# Editing a minibinder against the methyltransferase TrmO

The binder covers a stretch of loops and short helices on bacterial TrmO, the tRNA (N6-threonylcarbamoyladenosine(37)-N6)-methyltransferase. This surface is rich in proline and aromatic rings, with charged side chains nearby.

Target sequence: MTGPLRLTPVGVVRSPYKEPADLPPPAFAPRGFFERSTGTIEVRPEYAPALDRLEEYSHIVVLFQFHKAGPAKLKAVPPGETRERGIFATRSPHRPNPVGMTVLRLLRRDGAVLEVSGLDLVDGTPVLDIKPYTRRDRKSRIRTPGGPKSGRPAR

Starting binder, 92 residues: GKREISVPLKEFKPPKIGNLTLATVKDIKSPSGEPLRVFIMPLDADDPADPKEYKLIVINENTRLLAERILTKDEVKSILSKKGGTLKVIIS

Predicted structure:
């Protein structure tokens, strides 16, 4: 048996959203709202070499901690729905390991500071990992429940 | 069904009008005691420096019910300049 899982943040988010309640629910925000939402990720200086050439990618995947999440739940009703789902079938922060994922546009890198847009994270959010967003991350022909029922086949 | 509520605006915390990107009010309650949050966000992505319309969103924190209303620039300016006013919205 290995010891407990430990993740040490590699950086921190700086954003205009000071508390979780400051974030508009993404599903109800006007089109383009978050695309204009900017801020930075301040990577710890010892990890600055790990950012070399990250700016060659237009978008990055950011894994982060929902550091203000409440107690874990195993089921929740997502925003805009009326029935419960198992927590892993939601994006709720109130999950057993409060890890989140978002894709941000990388505008610029200045040393250990990344300027980003698409920002939907609270100020002070711990960043756990950063990966480039690539074409292999884009899937076509996905099925999402609650969307239009147009008869299009799922893959 | 639908109901109309009055949303108190006294702790509405806007940025300066003109370059408004987000205004919000937290820690408010409906007349029946429901906890609410309010957001005002610009709609005009093509000219973010001078939006002509805004989207108002009112969220009930307990039930996750949502009300929304489209506001003109003049309505937002009026709302943000008021002290102690209310805004009426329809929720379901």
């Amino acid at each position: 048996m290995t010891g407990p899982l430990r993740l040490t943040p590699v950086g921190v988010v700086r954003s205009p959203y000071k508390e979780p309640a400051d974030l508009p629910p993404p599903a109800f925000a006007p089109r383009g709202f978050f695309e204009r939402s900017t801020g930075t990720i301040e990577v710890r200086p010892e990890y600055a070499p790990a950012l070399d050439r990250l700016e060659e990618y237009s978008h990055i995947v950011v894994l982060f901690q929902f550091h203000k999440a409440g107690p874990a739940k195993l089921k929740a009703v997502p925003p805009g729905e009326t029935r419960e789902r198992g927590i892993f079938a939601t994006r709720s922060p109130h999950r057993p390991n409060p890890v989140g994922m978002t894709v941000l546009r990388l505008l610029r890198r200045d040393g250990a500071v990344l300027e980003v847009s698409g920002l939907d994270l609270v100020d002070g959010t711990p960043v756990l990992d950063i990966k480039p967003y690539t074409r292999r991350d884009r899937k076509s022909r996905i099925r999402t429940p609650g969307g239009p029922k147009s008869g299009r086949p799922a893959r | 069904g639908k109901r109309e509520i009055s949303v108190p605006l006294k702790e509405f915390k806007p940025p300066k009008i003109g370059n408004l990107t987000l205004a919000t009010v937290k820690d408010i309650k409906s007349p029946s005691g429901e906890p609410l949050r309010v957001f005002i966000m610009p709609l005009d992505a093509d000219d973010p420096a001078d939006p002509k319309e805004y989207k108002l969103i009112v969220i009930n924190e307990n039930t996750r019910l949502l009300a929304e209303r489209i506001l003109t620039k003049d309505e937002v300016k009026s709302i943000l300049s008021k002290k102690g006013g209310t805004l009426k919205v329809i929720i379901s």

All structures here are predicted, and each verdict on binding is computed from their interfaces, not measured.

At the start, binder Phe39 and Met41 extend from one strand onto target residues between Asp22 and Phe33, while Lys55, Ile57 and Ile59 on the binder's next strand reach target Pro30, Phe28 and Pro25. Each variant is built on and compared with the parent sequence, meaning the best binder so far.

## Phenylalanine 39 to glycine and methionine 41 to glycine

After these edits, the binder is predicted to lose much of the parent sequence's affinity. Binder Phe39 covers target Asp22 through Pro25, and Met41 covers target Pro24, Ala29, Pro30 and Phe33. With two glycines, no reliable binding arrangement emerges. Lost nonpolar surface and a floppier strand are plausible causes.

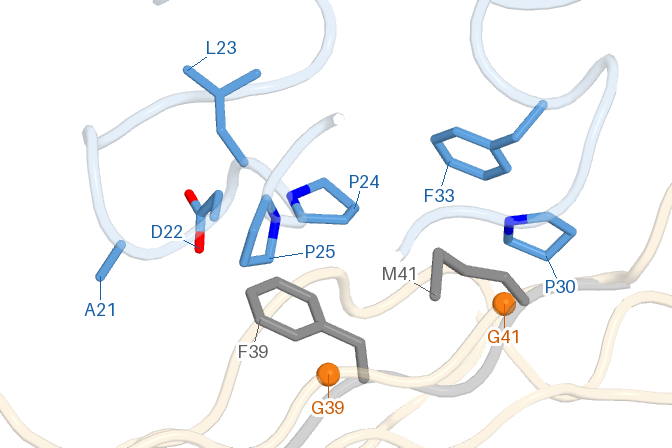
Phenylalanine 39 and methionine 41 to glycine, overlaid on the earlier pose, with old side chains gray, new ones orange and target residues, including Pro24 and Phe33, blue. Each close-up shows one of several predicted models, with close polar atoms joined by dashes; the text counts only contacts that most of the models share.

## Threonine 63 to asparagine and threonine 86 to serine

In this variant, predicted target binding is enhanced. Binder Thr63, in a loop, has no stable partner, whereas Asn63 rests against target Pro25; position 86 stays out of contact. Binder Ala45 replaces Pro48 against target Arg36, and Phe39 loses target Pro25. The new loop contact may explain the gain, though neither edit is tested alone. Both carry forward.

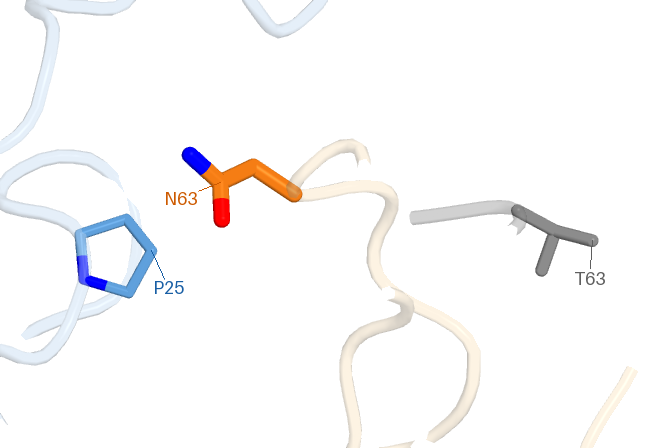
Threonine 63 to asparagine beside target Pro25, with the old binder overlaid on the new pose.

## Phenylalanine 39 to isoleucine

Relative to the parent sequence, this edit greatly weakens the modelled association. The ring of binder Phe39 lies across target Asp22, Leu23 and Pro24, but with Ile39 the binder cannot be placed with confidence. Hydrophobicity alone seems insufficient: a smaller, branched side chain probably cannot replace the broad aromatic face.

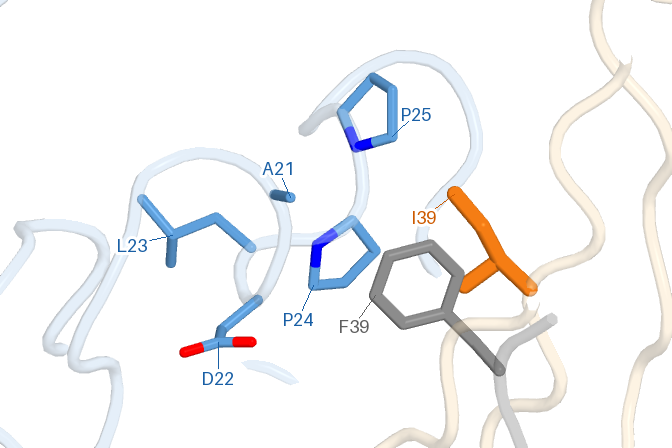
Phenylalanine 39 to isoleucine beside target Ala21 through Pro25.

## Proline 15 to isoleucine and lysine 26 to proline

Judged against the parent sequence, this variant's predicted hold is firmer. Binder Pro15 makes no lasting contact, while Ile15 meets target Pro16 and Asp22. Binder Lys26 gives up salt bridges to target Glu19 and Asp22, and Pro26 only grazes target Ala21.

Binder Lys13 now pairs with target Asp22 and Phe39 regains target Pro25, although Arg37 loses its hydrogen bond to the target backbone. Added packing and a replacement salt bridge plausibly outweigh the losses. Both edits carry forward.

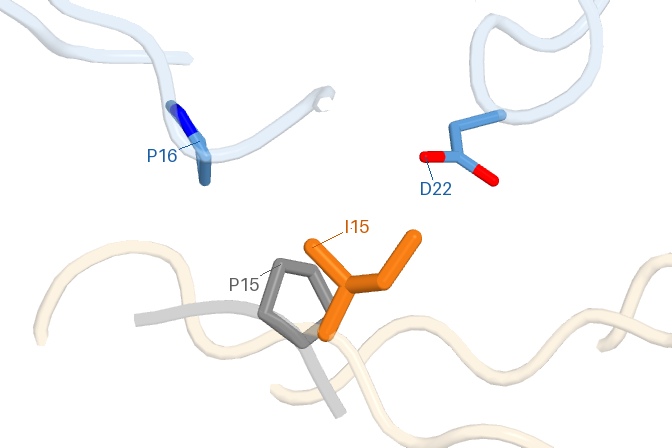
Proline 15 to isoleucine beside target Pro16 and Asp22.

## Lysine 16 to glutamate and leucine 20 to tyrosine

With Glu16 and Tyr20, the binder is expected to show a large loss in affinity. Position 16 only brushes target Pro16 either way. Tyr20 keeps leucine's contact with target Arg36, and also touches target Phe33 and hydrogen-bonds to its backbone. Binder Ala45 and Asp46 gain hydrogen bonds too, but Met41 leaves target Pro24 and Ala29. The new bonds may be poor compensation for central packing.

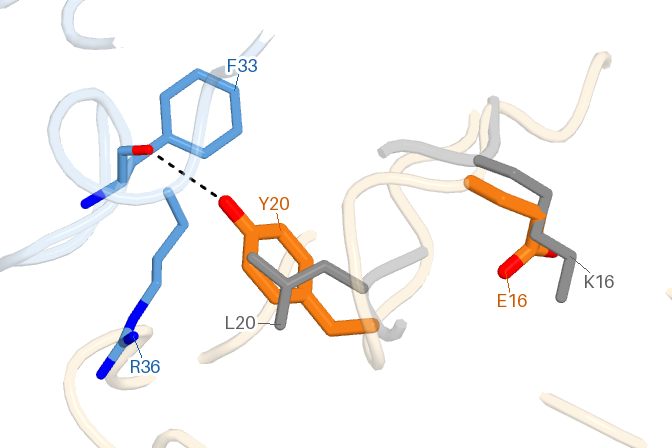
Leucine 20 to tyrosine and lysine 16 to glutamate, with target Phe33 and Arg36.

## Leucine 22 to methionine

With Met22 in the binder, computed binding improves. Both leucine and methionine lie against target Phe33, but binder Ile17 now reaches that ring too. The flexible, unbranched methionine probably lets the nonpolar side chains settle around it more closely. The edit joins the parent sequence.

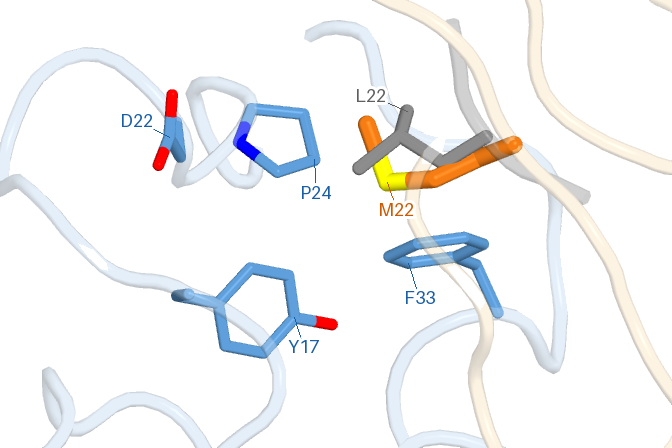
Leucine 22 to methionine among target Tyr17, Asp22, Pro24 and Phe33.

## Leucine 20 to lysine and lysine 55 to glutamine

Compared with the parent sequence, these edits weaken the predicted association. Binder Leu20 sits against target Arg36, which Lys20 hardly reaches, and the backbones of binder Pro42 and Leu43 lose their hydrogen bonds to that arginine. Gln55 retains the contact with target Pro30. Repulsion between the new lysine and the arginine is a reasonable, unisolated explanation.

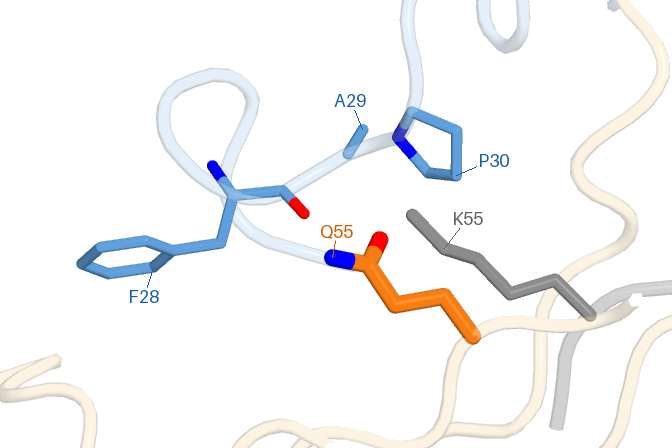
Lysine 55 to glutamine beside target Phe28, Ala29 and Pro30.

## Isoleucine 17 to valine and isoleucine 59 to valine

This variant's modelled hold is neither firmer nor looser than that of the parent sequence. Binder Val17 keeps target Pro16, Tyr17 and Ser37 but loses Phe33, while Val59 still meets target Pro25 and Phe28. Elsewhere, binder Ile57 leaves target Phe28 and Arg37 settles on target Ala21. Trimming a carbon from each side chain appears tolerable, but neither edit is kept.

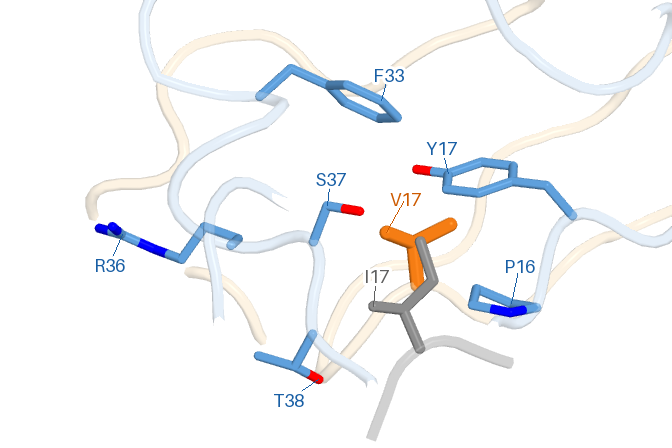
Isoleucine 17 to valine near target Pro16, Tyr17, Phe33 and Ser37.

## Proline 42 to serine and leucine 43 to lysine

After these edits, predicted affinity falls far below that of the parent sequence. Binder Pro42 and Leu43 cover target Phe33 and Pro30 respectively, and both hydrogen-bond through their backbones to target Arg36. Ser42 only skims the surface, Lys43 retains Pro30, and both bonds vanish. Proline's rigidity may help present this backbone to the arginine.

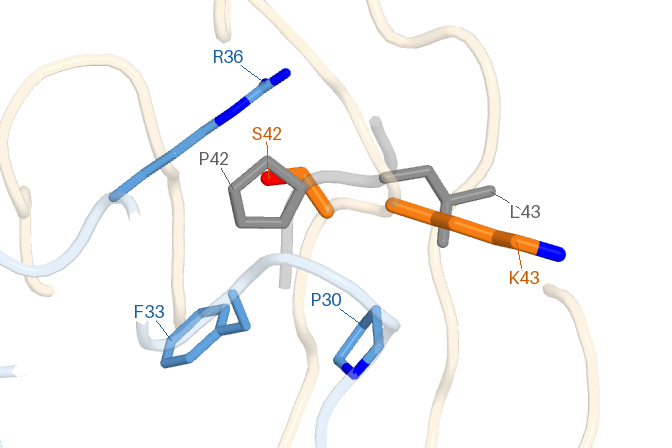
Proline 42 to serine and leucine 43 to lysine, with target Pro30, Phe33 and Arg36.

## Lysine 13 to tyrosine and proline 26 to glutamate

In this variant, computed binding is sharply diminished. The salt bridge from binder Lys13 to target Asp22 disappears, and neither Tyr13 nor Glu26 finds a steady partner. Removing a positive charge and adding a negative one probably suits this acidic part of the target poorly.

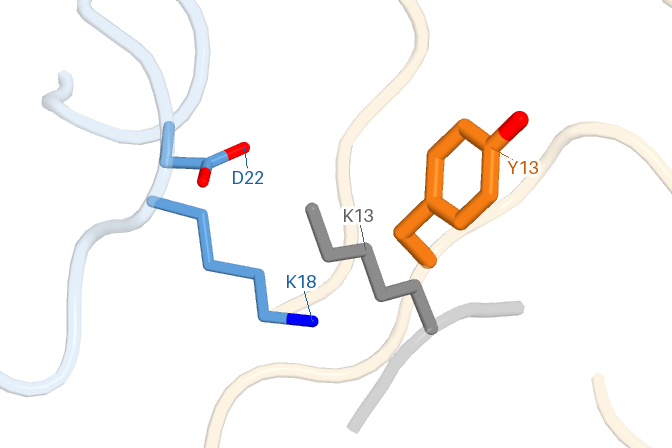
Lysine 13 to tyrosine beside target Lys18 and Asp22.

## Phenylalanine 39 to arginine and asparagine 63 to glutamine

Relative to the parent sequence, this pair severely weakens the predicted association. Binder Arg39 hydrogen-bonds to the backbone of target Ala21 but abandons the ring's packing on target Leu23 through Pro25. Gln63 keeps target Pro25 and adds Pro79. The binder shifts, and its Lys13 and Ile15 lose their contacts, consistent with Phe39 serving as an anchor.

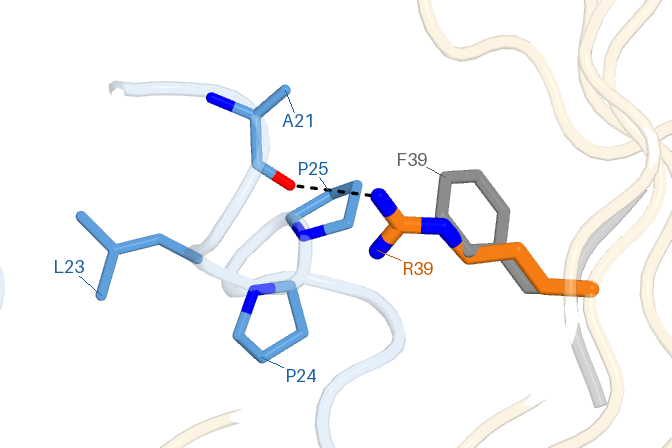
Phenylalanine 39 to arginine near target Ala21 and Leu23 through Pro25, with the old binder overlaid on the new pose.

## Methionine 41 to glutamine and leucine 43 to valine

Judged against the parent sequence, the expected hold is far looser. Binder Gln41 hydrogen-bonds to the backbone of target Phe28 but keeps only Pro30 among methionine's partners. Val43 makes only glancing contact, and both it and binder Pro42 lose their bonds to target Arg36. New polar links to target Arg31, including a salt bridge from binder Asp44, apparently cannot make up for this.

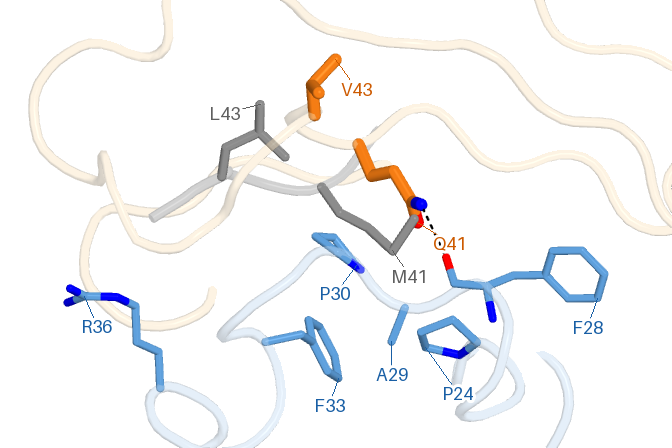
Methionine 41 to glutamine and leucine 43 to valine near target Phe28, Pro30, Phe33 and Arg36.

## Isoleucine 17 to leucine and methionine 22 to histidine

With Leu17 and His22, the binder shows a large predicted drop in affinity. Leu17 keeps all of isoleucine's partners, whereas His22 loses methionine's contact with target Phe33. Binder Leu43 also loses its bond to target Arg36. A stiffer, more polar histidine may fit poorly beside the phenyl ring, though leucine could share the blame.

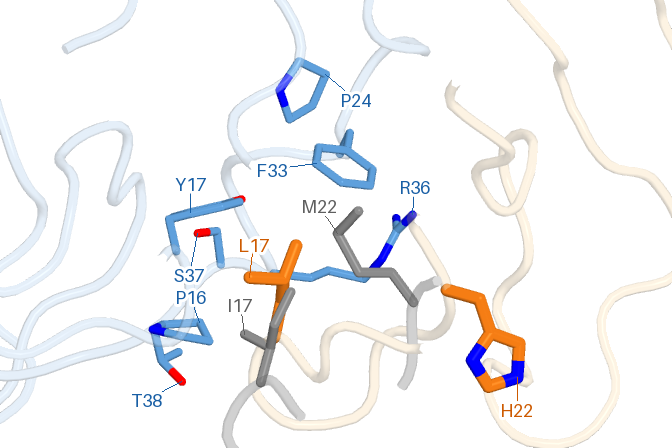
Isoleucine 17 to leucine and methionine 22 to histidine near target Pro16, Tyr17 and Phe33.

## Arginine 37 to isoleucine and leucine 43 to asparagine

Here, modelled target binding is greatly reduced. Binder position 37 makes only marginal contact before and after. Asn43 loses leucine's packing on target Pro30 and its backbone bond to target Arg36, while binder Met41 leaves target Pro24 and Ala29, and Ile15 leaves target Pro16. Releasing the loop may loosen its neighbours, but either edit could contribute.

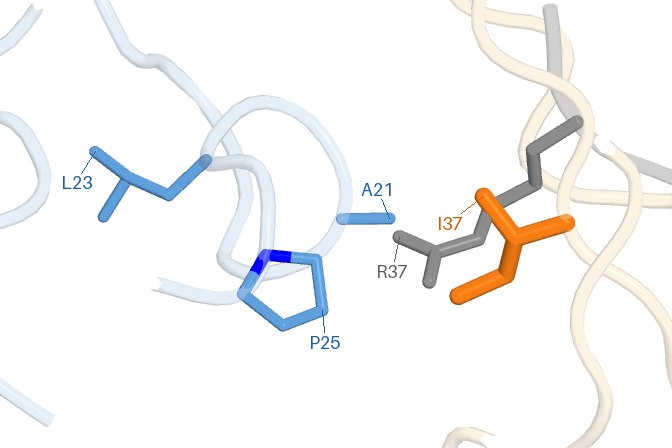
Arginine 37 to isoleucine beside target Ala21, Leu23 and Pro25.

## Lysine 55 to leucine

Relative to the parent sequence, this edit leaves the predicted association about the same. Binder Leu55 leans on target Pro30 as lysine does, suggesting that the contact uses the hydrocarbon stem rather than the charge. The parent sequence keeps lysine.

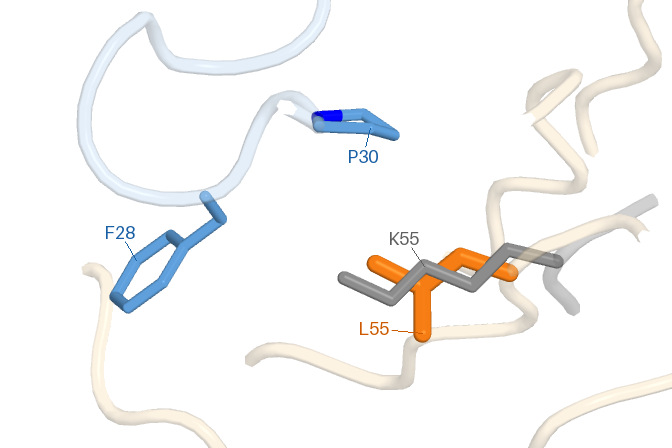
Lysine 55 to leucine beside target Phe28 and Pro30.

## Isoleucine 17 to serine and serine 32 to aspartate

This variant's computed hold roughly matches that of the parent sequence. Binder Ser17 keeps target Pro16 and exchanges its other packing for hydrogen bonds to the backbone and side chain of target Thr38. Binder Ile15 takes over target Tyr17, and Leu20 takes over target Phe33 and Ser37, which plausibly helps balance the trade. Position 32 stays off the target. Neither edit is kept.

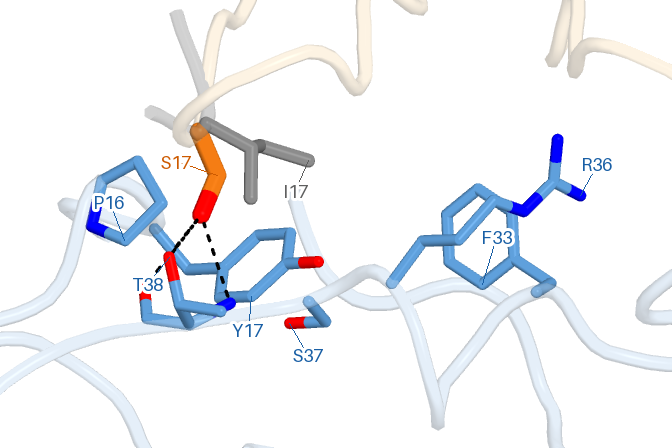
Isoleucine 17 to serine near target Pro16, Tyr17, Phe33 and Thr38.

## Arginine 37 to isoleucine and isoleucine 59 to leucine

After these edits, the binder is predicted to have much lower affinity. Local contacts explain little: Ile37 still grazes target Ala21, and Leu59 keeps target Pro25 and Phe28. Farther away, binder Ile15 loses target Pro16, and Met41 loses target Ala29 and Phe33. Both variants carrying Ile37 disturb these two binder residues, so arginine may support the fit indirectly.

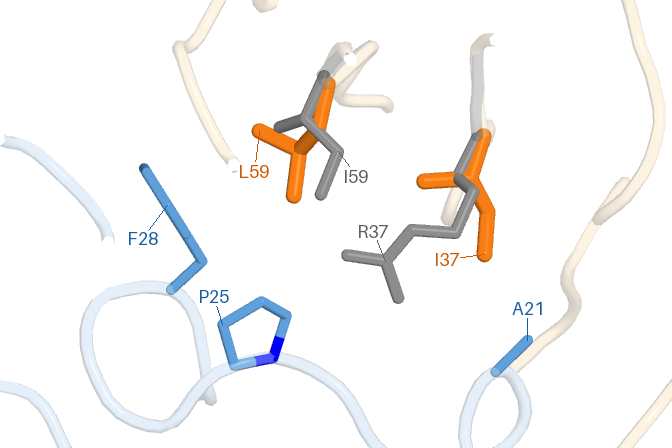
Isoleucine 59 to leucine and arginine 37 to isoleucine near target Ala21, Pro25 and Phe28, with the old binder overlaid on the new pose.

## The edits carried forward

The best design combines proline 15 to isoleucine, leucine 22 to methionine, lysine 26 to proline, threonine 63 to asparagine and threonine 86 to serine. Its predicted binding is far better than the starting design's, and its interface is modelled with confidence.

Final sequence: GKREISVPLKEFKPIKIGNLTMATVPDIKSPSGEPLRVFIMPLDADDPADPKEYKLIVINENNRLLAERILTKDEVKSILSKKGGSLKVIIS

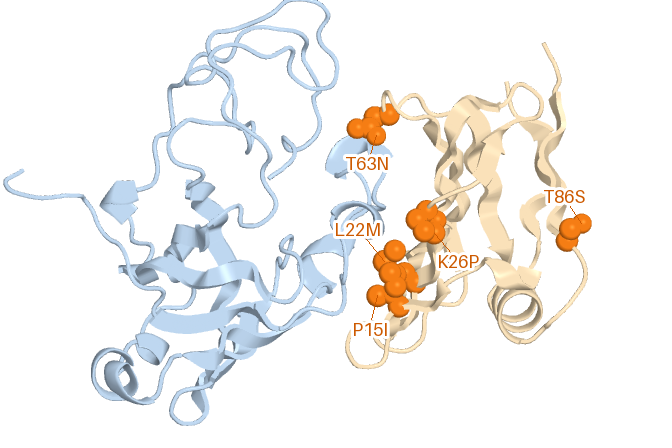
The final complex, with the target pale blue, the binder pale orange and side chains that differ from the start as orange spheres.

## What TrmO wants from a binder

The predictions favor a nonpolar centre: an aromatic ring at binder position 39 over target Leu23 through Pro25, methionine at 41 spanning target Pro24, Ala29, Pro30 and Phe33, and methionine at 22 against the same Phe33.

Around it, they favor binder Lys13 paired with target Asp22, Ile15 on target Pro16, and Asn63 on target Pro25. Binder Leu20, Pro42, Leu43 and Asp44 engage target Arg36 through packing, backbone hydrogen bonds and a salt bridge, while aliphatic side chains at 57, 59 and 65 cover target Phe28. These outer preferences rest on paired edits or contacts alone and are less certain. Binder position 17 accepts valine or serine in the pairs tried, 55 accepts leucine, and 59 accepts valine.

The predictions argue against removing the ring at binder position 39, placing polar residues at 22 or 41 through 43, putting positive charge beside target Arg36, giving up the salt bridge to target Asp22 and, tentatively, replacing binder Arg37. Extra hydrogen bonds do not rescue predicted binding in any variant that sacrifices the central packing.